The surface we are looking at lies near the C-terminus of a CopG family transcriptional regulator from Pseudomonadaceae. It has a helical stretch, where leucines sit among charged residues, and a loop that forms the tail of the chain. Our binder was a nanobody covering both.

The target: MATKTSKRTGETSTTVSVGIRIDPKIKFALDMMGRLQKRSLTAVIEWAISNAMSQQAIDSSHGVTKITEAIDAIWSTDEATRFINMCFEVPTMLTYDELRLWDTIKLSKLFWTTGCATEFRAHLDEWRLRLNWSLLKDHVEEHKNSPSVVEFSDVPF

The starting nanobody: DVQLVESGGGLVQAGGSLRLSCAASGFENEGVLDYWGRQAPGKGREWVSGINAENGYTAYASSVKGRFTISRDNAKNTLYLQMNNLKPEDTALYYCARYTVTRTGGKRRFKWHWGQGTQVTVSS

This is the structural model for those sequences.
């Protein structure tokens, strides 16, 4: 269990910049919507995406849900936590590289209660996972060409 | 050139407390991750606790959780392990280890460094 308070990465209240190219007709429509709603371009876009998220269905481990609900269950500013949430909530969404990372975590005994199946989140020591997150990612990258995933047990003793 | 030196071990009665120190010197960068480990006579090495210097996260082995506290003083470049309610099972040689990252030509290089250890003996 983690016993120390620390700043979370990304808590500086910054937005991210996204560069996209879109159909000029759509850009014009966004400008019109901004005038009607009295909102900035960014605000109109975020509003439109939020509406789309509430309509988009996704298969989760708990049945069909909406992107808005899935994001609420998954999002975290901590990368390790966000990844684990994704593994348990929407495992079918994982890419090949993400599946290798998840399989490595499942294989790595230091993260789990001894003798327990990796099906249950309660058996995952998430604080030890967060502690070792960067080393784990380096380990997975080092073994990216291995035909099967390699257990992470990189402790110096 | 780099060095980790443990101190603060000794003989203590069961139920007592000790504070171990690990002084780091010669490191150009602060460690990313610091561990305490231990090795009891006739047993393999056991991870005890870790602290991530970048975000302050800590974690503990189940056998010591609630009794041991890891901390770090960046100004003194020193890692600590406060050990309370000691048991004879805690008797071991205690080591610190540090994981460092250096950048060479834009490529990250990772290395573990470790000390020689300090003996803790808990009498019944």
């Amino acid at each position: 269990m983690a016993t120390k308070t620390s700043k979370r990465t990304g808590e500086t209240s910054t937005t991210v910049s996204v560069g996209i190219r879109i159909d000029p007709k759509i850009k014009f429509a966004l400008d019109m919507m901004g005038r009607l709603q009295k909102r900035s371009l960014t605000a109109v876009i975020e509003w439109a995406i939020s509406n789309a998220m509430s309509q988009q269905a996704i298969d989760s481990s708990h049945g069909v849900t909406k992107i808005t609900e899935a994001i609420d269950a998954i999002w975290s500013t901590d990368e390790a936590t966000r990844f684990i949430n994704m593994c348990f909530e929407v495992p079918t969404m994982l890419t090949y590289d993400e599946l290798r990372l998840w399989d490595t975590i499942k294989l790595s005994k230091l993260f789990w209660t001894t003798g327990c199946a990796t099906e249950f989140r309660a058996h995952l020591d998430e604080w030890r996972l967060r502690l070792n997150w960067s080393l784990l990612k380096d380990h997975v990258e080092e073994h990216k060409n291995s035909p099967s995933v390699v257990e992470f047990s990189d402790v110096p003793f | 050139d780099v060095q980790l030196v443990e101190s603060g071990g000794g003989l203590v009665q069961a139920g007592g407390s000790l504070r171990l120190s690990c002084a780091a010197s010669g490191f150009e960068n602060e460690g990313v991750l610091d561990y305490w480990g231990r090795q009891a006579p006739g047993k393999g090495r056991e991870w005890v606790s870790g602290i991530n210097a970048e975000n302050g996260y800590t974690a503990y082995a189940s056998s010591v959780k609630g009794r041991f506290t890891i901390s770090r003083d960046n100004a003194k470049n020193t890692l600590y392990l406060q050990m309370n309610n000691l048991k004879p099972e805690d008797t071991a040689l205690y080591y610190c280890a540090r994981y460092t990252v250096t950048r060479t030509g834009g490529k990250r290089r990772f290395k573990w460094h470790w000390g020689q250890g300090t003996q803790v003996t808990v009498s019944s």

None of these binders was made or tested, so every structure and outcome is a prediction. Residues are numbered sequentially along each chain, not by an antibody scheme. Each round mutated the best binder so far, which I'll call the reference, and was compared with it.

## Round 1: K107E

We began in CDR3 with K107E, at a lysine that had no lasting contact with the target. According to the prediction, it made the binder no better or worse at holding on, and it was not kept. The glutamate found no partner either, which probably explains why reversing the charge mattered so little.

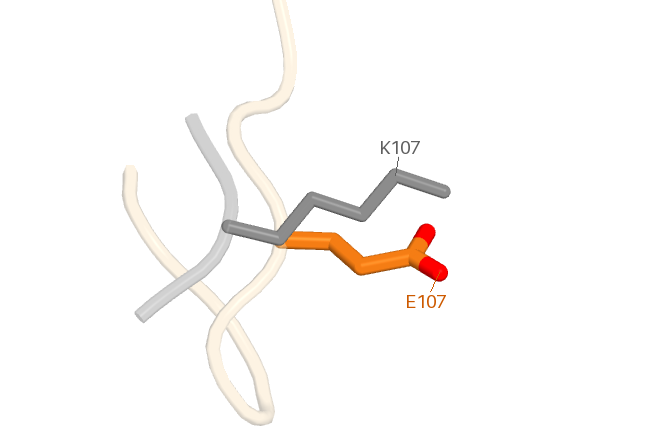
K107E, with the old side chain gray and the new one orange; target residues, blue in other close-ups, are too distant to appear. Only one of the repeated predictions is pictured each time, with dashes for its possible hydrogen bonds; a bond that most other predictions lack is treated as absent in the text.

## Round 2: G50A, N55Y, Y57L, W112F

Binder Y57 rested on target W127 and R130, and binder W112 on L135 and P156. G50 grazed target L131, while N55 had no steady partner. With G50A, N55Y, Y57L and W112F in place, the binder was predicted to bind far more loosely, and the reference stood. The variant could not be placed reliably on the target, so the cause stayed hidden.

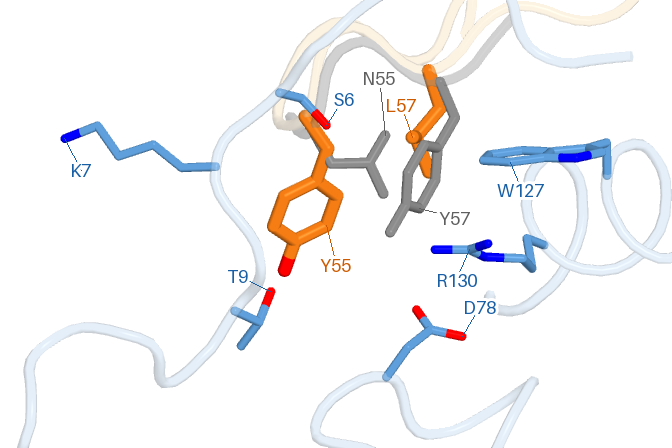
Y57L and N55Y overlaid on the reference pose, with target residues including W127 and R130.

## Round 3: L33Y, N52R, F110L, W112Y

Binder L33 lay against target L131 and L135, N52 brushed L131, F110 met D138, and W112 covered L135 and P156. Introduced together, L33Y, N52R, F110L and W112Y gave a predicted affinity that was severely compromised, and they were dropped. No dependable binding geometry emerged. Larger side chains may have crowded target L131, though we can't blame any one mutation.

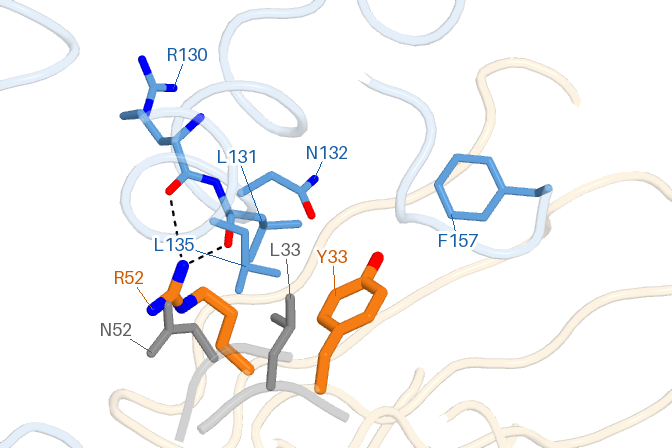
L33Y and N52R, with target residues including L131, N132 and L135.

## Round 4: G50D, Y57F, T58G, F110L

Binder T58 hydrogen-bonded to target T3. G50 sat by target L131, Y57 on W127 and R130, and F110 on D138. Now, when it came to G50D, Y57F, T58G and F110L, predicted binding got much worse, and the reference stayed. The pose was uncertain, but pressing a charged aspartate against a leucine could have been costly.

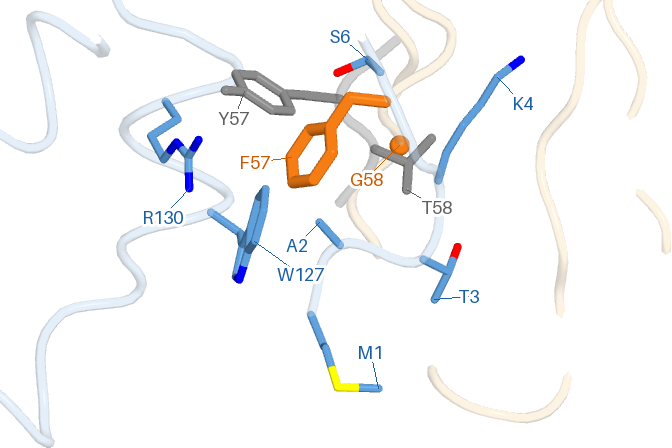
Y57F and T58G overlaid on the reference pose, with target residues including T3, W127 and R130.

## Round 5: R108L

R108L replaced a CDR3 arginine that made no consistent contact with the target. According to the prediction, it made the binder worse at holding on, so the arginine stayed. The variant had no clear binding position, and the contacts don't explain the loss.

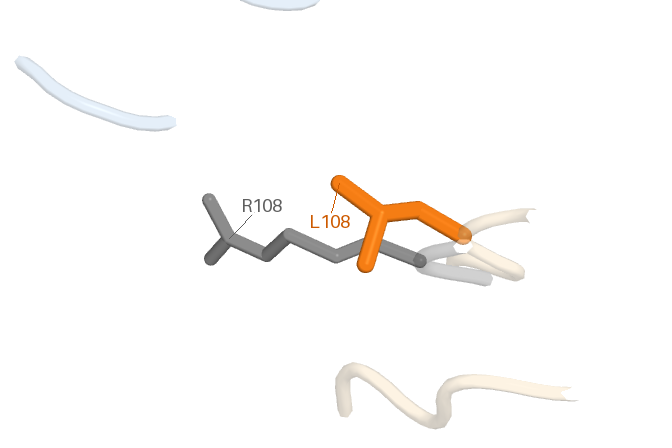
R108L overlaid on the reference pose, with no target residue near enough to draw.

## Round 6: L33Y, I51L, N55E, A59I

Binder L33 touched target L131 and L135, and A59 touched R128 and L131. I51 only skimmed that same L131, and N55 was free. Once L33Y, I51L, N55E and A59I went in, the binder was expected to bind far more loosely, and we kept none of them. No trustworthy pose was found. Extra bulk at binder positions 33 and 59 may have pushed the helix away.

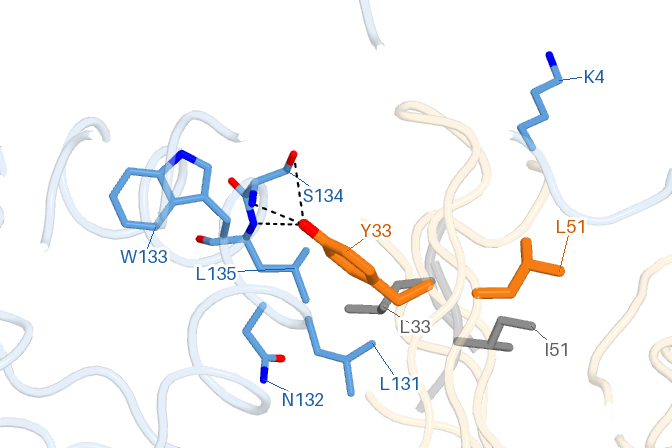
L33Y and I51L, with target residues including L131, S134 and L135.

## Round 7: Y35R, A59I, F110E

Binder Y35 hydrogen-bonded to target N132, A59 sat against R128 and L131, and F110 against D138. Introduced into the binder, Y35R, A59I and F110E gave a much poorer computed affinity and were discarded. The complex was poorly defined, so repulsion between the new glutamate and target D138 is only one possibility.

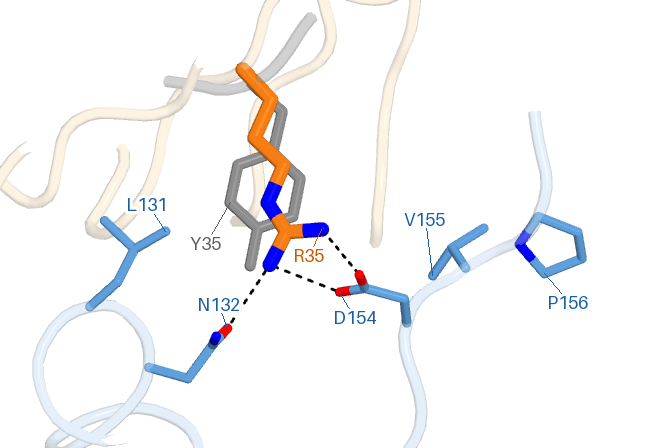
Y35R, with target residues including N132, D154 and V155.

## Round 8: G50F, N52Y, N55M

G50F, N52Y and N55M all enlarged CDR2 residues. The first two positions had lightly touched target L131, and the third had no regular partner. With this set, modelled binding got worse, and the reference held. The binder's placement was doubtful, perhaps because there was too little room for the new rings.

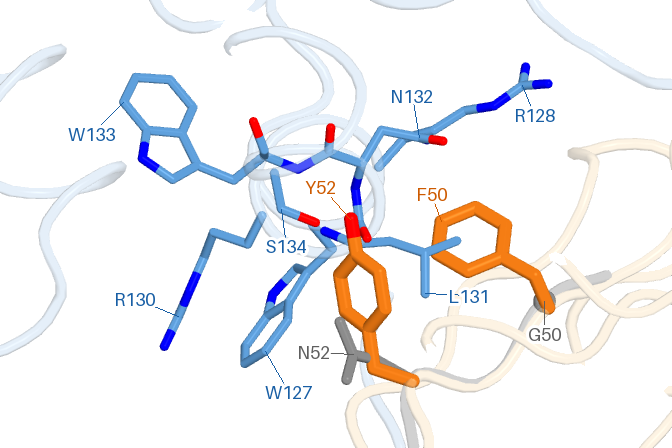
N52Y and G50F overlaid on the reference pose, with target residues including W127, R130 and L131.

## Round 9: G50A, G56E, F110Y, W112P

Binder G50 grazed target L131, and G56 grazed K4 and S6. In CDR3, F110 leaned on target D138, and W112 on L135 and P156. According to the prediction, G50A, G56E, F110Y and W112P made the binder far worse at holding the target, and they were left behind. No convincing pose remained. Losing glycines and adding a proline might have strained the binder's backbone.

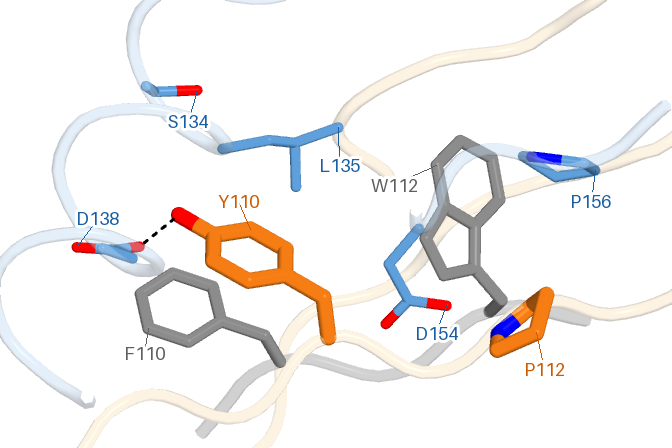
F110Y and W112P, with target residues including L135, D138 and P156.

## Round 10: Y57V

Y57V shortened the CDR2 side chain that lay across target W127 and R130. Once it was in, the binder was predicted to bind more tightly, and this became the reference.

The valine kept both contacts and also reached target L131. Elsewhere, binder A59 gained target W127, binder R108 met D138, and binder W112 hydrogen-bonded to the backbone of D154. This mutation came alone, so it earns the credit. A compact, branched side chain probably let the binder settle closer to the helix.

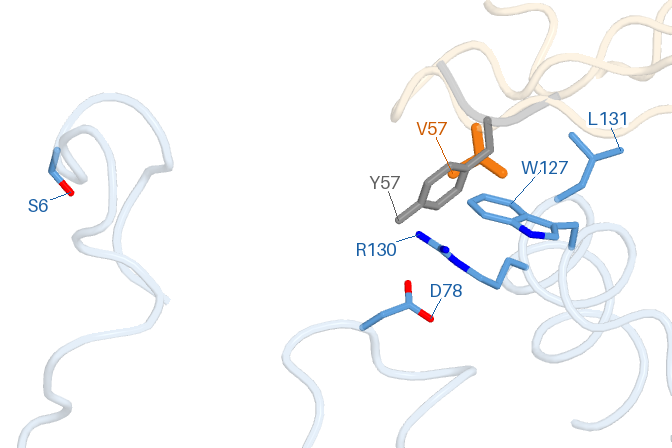
Y57V, with target residues including W127, R130 and L131.

## Round 11: V32M, Y35V, F110R, W112R

Binder V32 touched target L135, and F110 touched D138. Y35 hydrogen-bonded to target N132 and lay against V155 and F157, while W112 held the target's D154 backbone and V155. Introduced together, V32M, Y35V, F110R and W112R gave a predicted affinity that was roughly conserved, so the reference did not change.

M32 and R110 both met target L135, V35 kept F157, and R112 met P156. Binder Y99 now touched target D154 and bonded to its backbone, while binder W47 lost F157. Gains and losses seem to have cancelled.

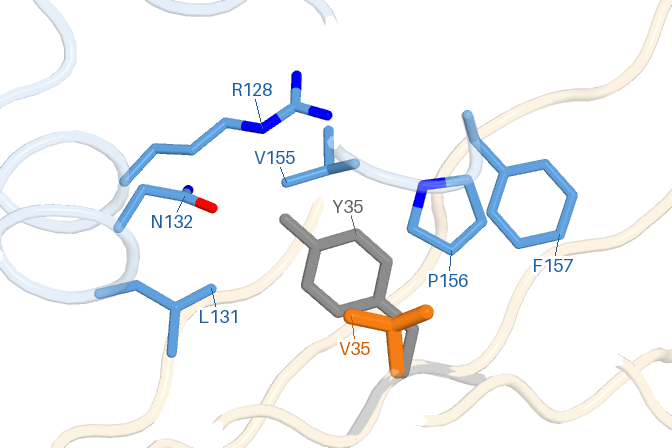
Y35V, with target residues including N132, V155 and F157.

## Round 12: L33V, F110R, W112Y

Binder L33 sat on target L131 and L135, F110 on D138, and W112 on V155 and the D154 backbone. Now, when it came to L33V, F110R and W112Y, predicted binding got better, and all three joined Y57V in the reference.

V33 kept both target leucines. R110 stayed on target D138 and added a salt bridge to E142. Y112 hydrogen-bonded to the backbone of target S153 and D154 and rested against D154 and P156. Arginine plausibly suited the acidic patch, and tyrosine the exposed backbone. Yet W112Y also appeared in round 3 and F110R in round 11, so the credit goes to the combination.

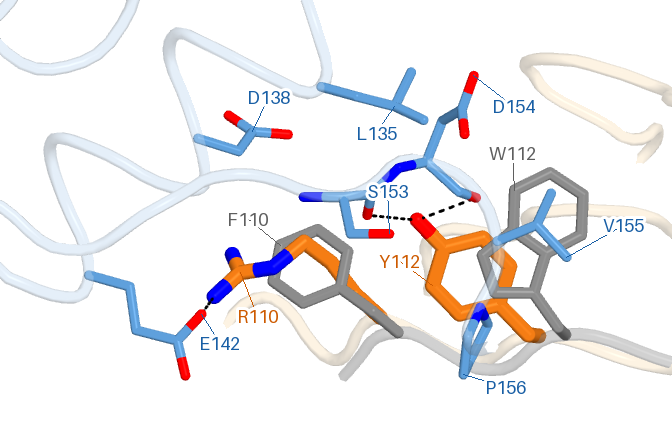
W112Y and F110R, with target residues including D138, E142, S153 and D154.

## Round 13: V33W, A59M, Y99F

Binder V33 contacted target L131 and L135, Y99 shared L135, and A59 nestled among target W127, R128 and L131. According to the prediction, V33W, A59M and Y99F made the binder much worse at holding the target, and none was retained. The pose was unreliable, but overfilling binder positions 33 and 59 would fit the earlier results.

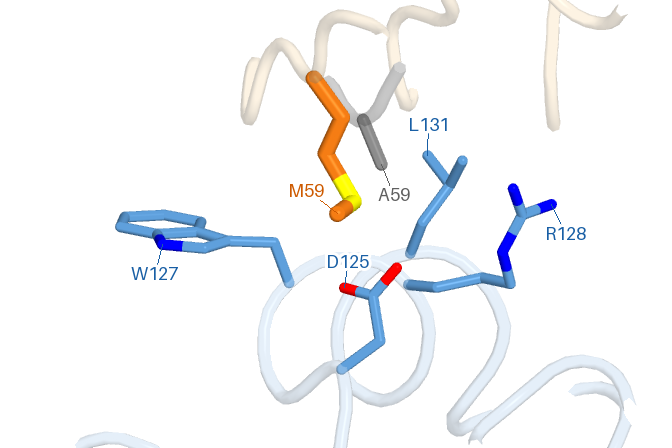
A59M, with target D125, W127, R128 and L131.

## Round 14: I51M, V57M, T58I, A59L

In CDR2, I51 brushed target L131 and T58 brushed W127. V57 and A59 each pressed on both, and on target R130 and R128 respectively. With I51M, V57M, T58I and A59L installed, the binder was expected to bind far more loosely, and the reference stayed. It found no settled position, possibly because longer side chains undid the close fit to the helix.

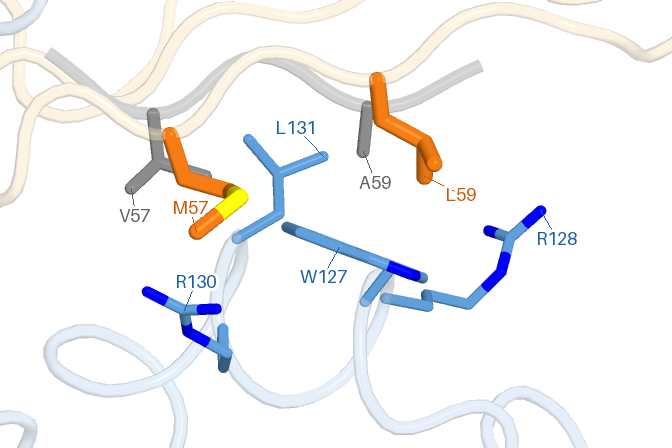
V57M and A59L, with target W127, R128, R130 and L131.

## Round 15: G50W, E54N, Y112F

Binder G50 and E54 just reached target L131 and S134 respectively. Y112 bonded to the backbone of target S153 and D154 and touched P156. Introduced into the binder, G50W, E54N and Y112F gave a sharply reduced computed affinity and were rejected. Without a credible pose, we can only suspect the bulky tryptophan, the missing tyrosine hydroxyl, or both.

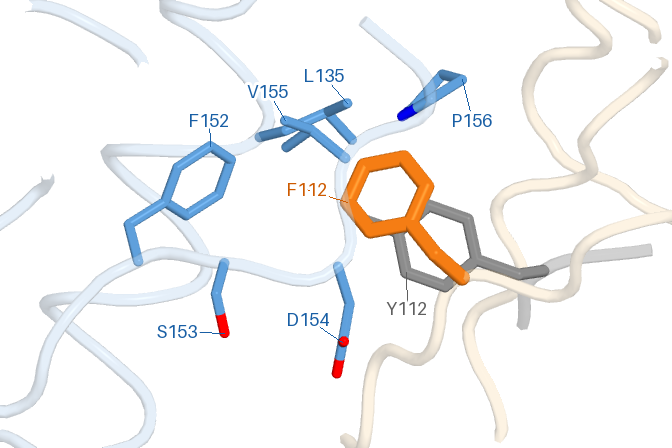
Y112F, with target residues including S153, D154 and P156.

## Round 16: Y35F, Y99V, T102V, K107E

Binder Y35 hydrogen-bonded to target N132 and touched D154 and V155. Y99 lay on target L135, while T102 and K107 had no stable partners. When it came to Y35F, Y99V, T102V and K107E, modelled binding got better, and the set entered the reference.

F35 kept target V155 and V99 kept L135, while V102 and E107 remained unengaged. Binder W47 traded target F157 for L131 and V155, and binder R110 gained L135 but lost its salt bridge to E142. Closer hydrophobic packing may have outweighed the lost polar contacts. K107E alone had been neutral in round 1, and the others were never isolated.

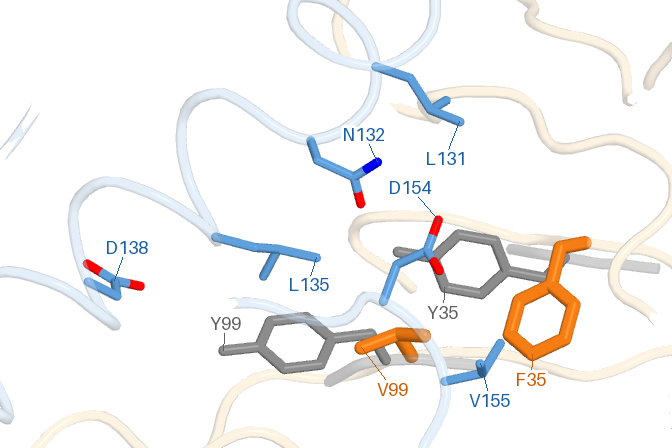
Y35F and Y99V, with target residues including N132, L135 and V155.

## What this target wants

Round 16 gave the best design overall, predicted to bind far better than the start and with a confidently modelled interface. It carried L33V, Y35F, Y57V, Y99V, T102V, K107E, F110R and W112Y.

Its sequence: DVQLVESGGGLVQAGGSLRLSCAASGFENEGVVDFWGRQAPGKGREWVSGINAENGVTAYASSVKGRFTISRDNAKNTLYLQMNNLKPEDTALYYCARVTVVRTGGERRRKYHWGQGTQVTVSS

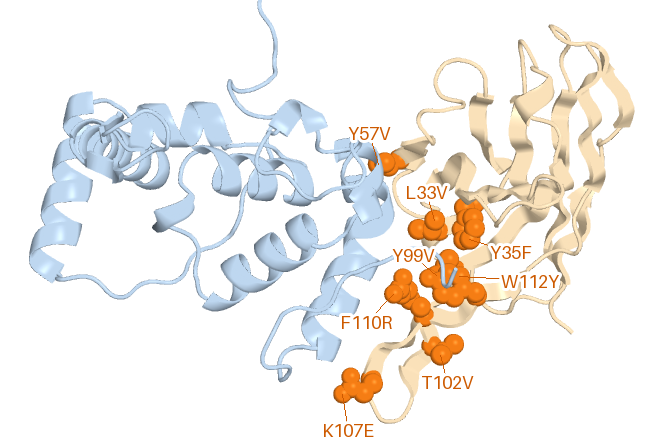
The whole final complex, with the target pale blue, the binder pale orange and the mutated side chains as orange spheres.

So what did the predictions favor? Against the helical stretch, they favored compact hydrophobic side chains. Binder V57 and A59 covered target W127 and L131, and binder V32, V33 and V99 gathered around L135. Binder N52 added a hydrogen bond to the target's L131 backbone.

Along the target's tail, they favored aromatic rings. Binder F35, W47, Y112 and W114 shared the stretch from V155 to F157, with Y112 also bonding to the target's D154 backbone. Between helix and tail, they favored arginines: binder R108 formed a salt bridge with target D138, and binder R110 reached L135, F152 and the backbone of S153.

They argued against putting leucine at binder position 108, enlarging positions 33 or 59, or replacing G50, although those last three warnings rest only on combined mutations. The predicted recipe was to stay small against the helix, offer rings and hydrogen bonds to the tail, and keep a positive charge beside target D138.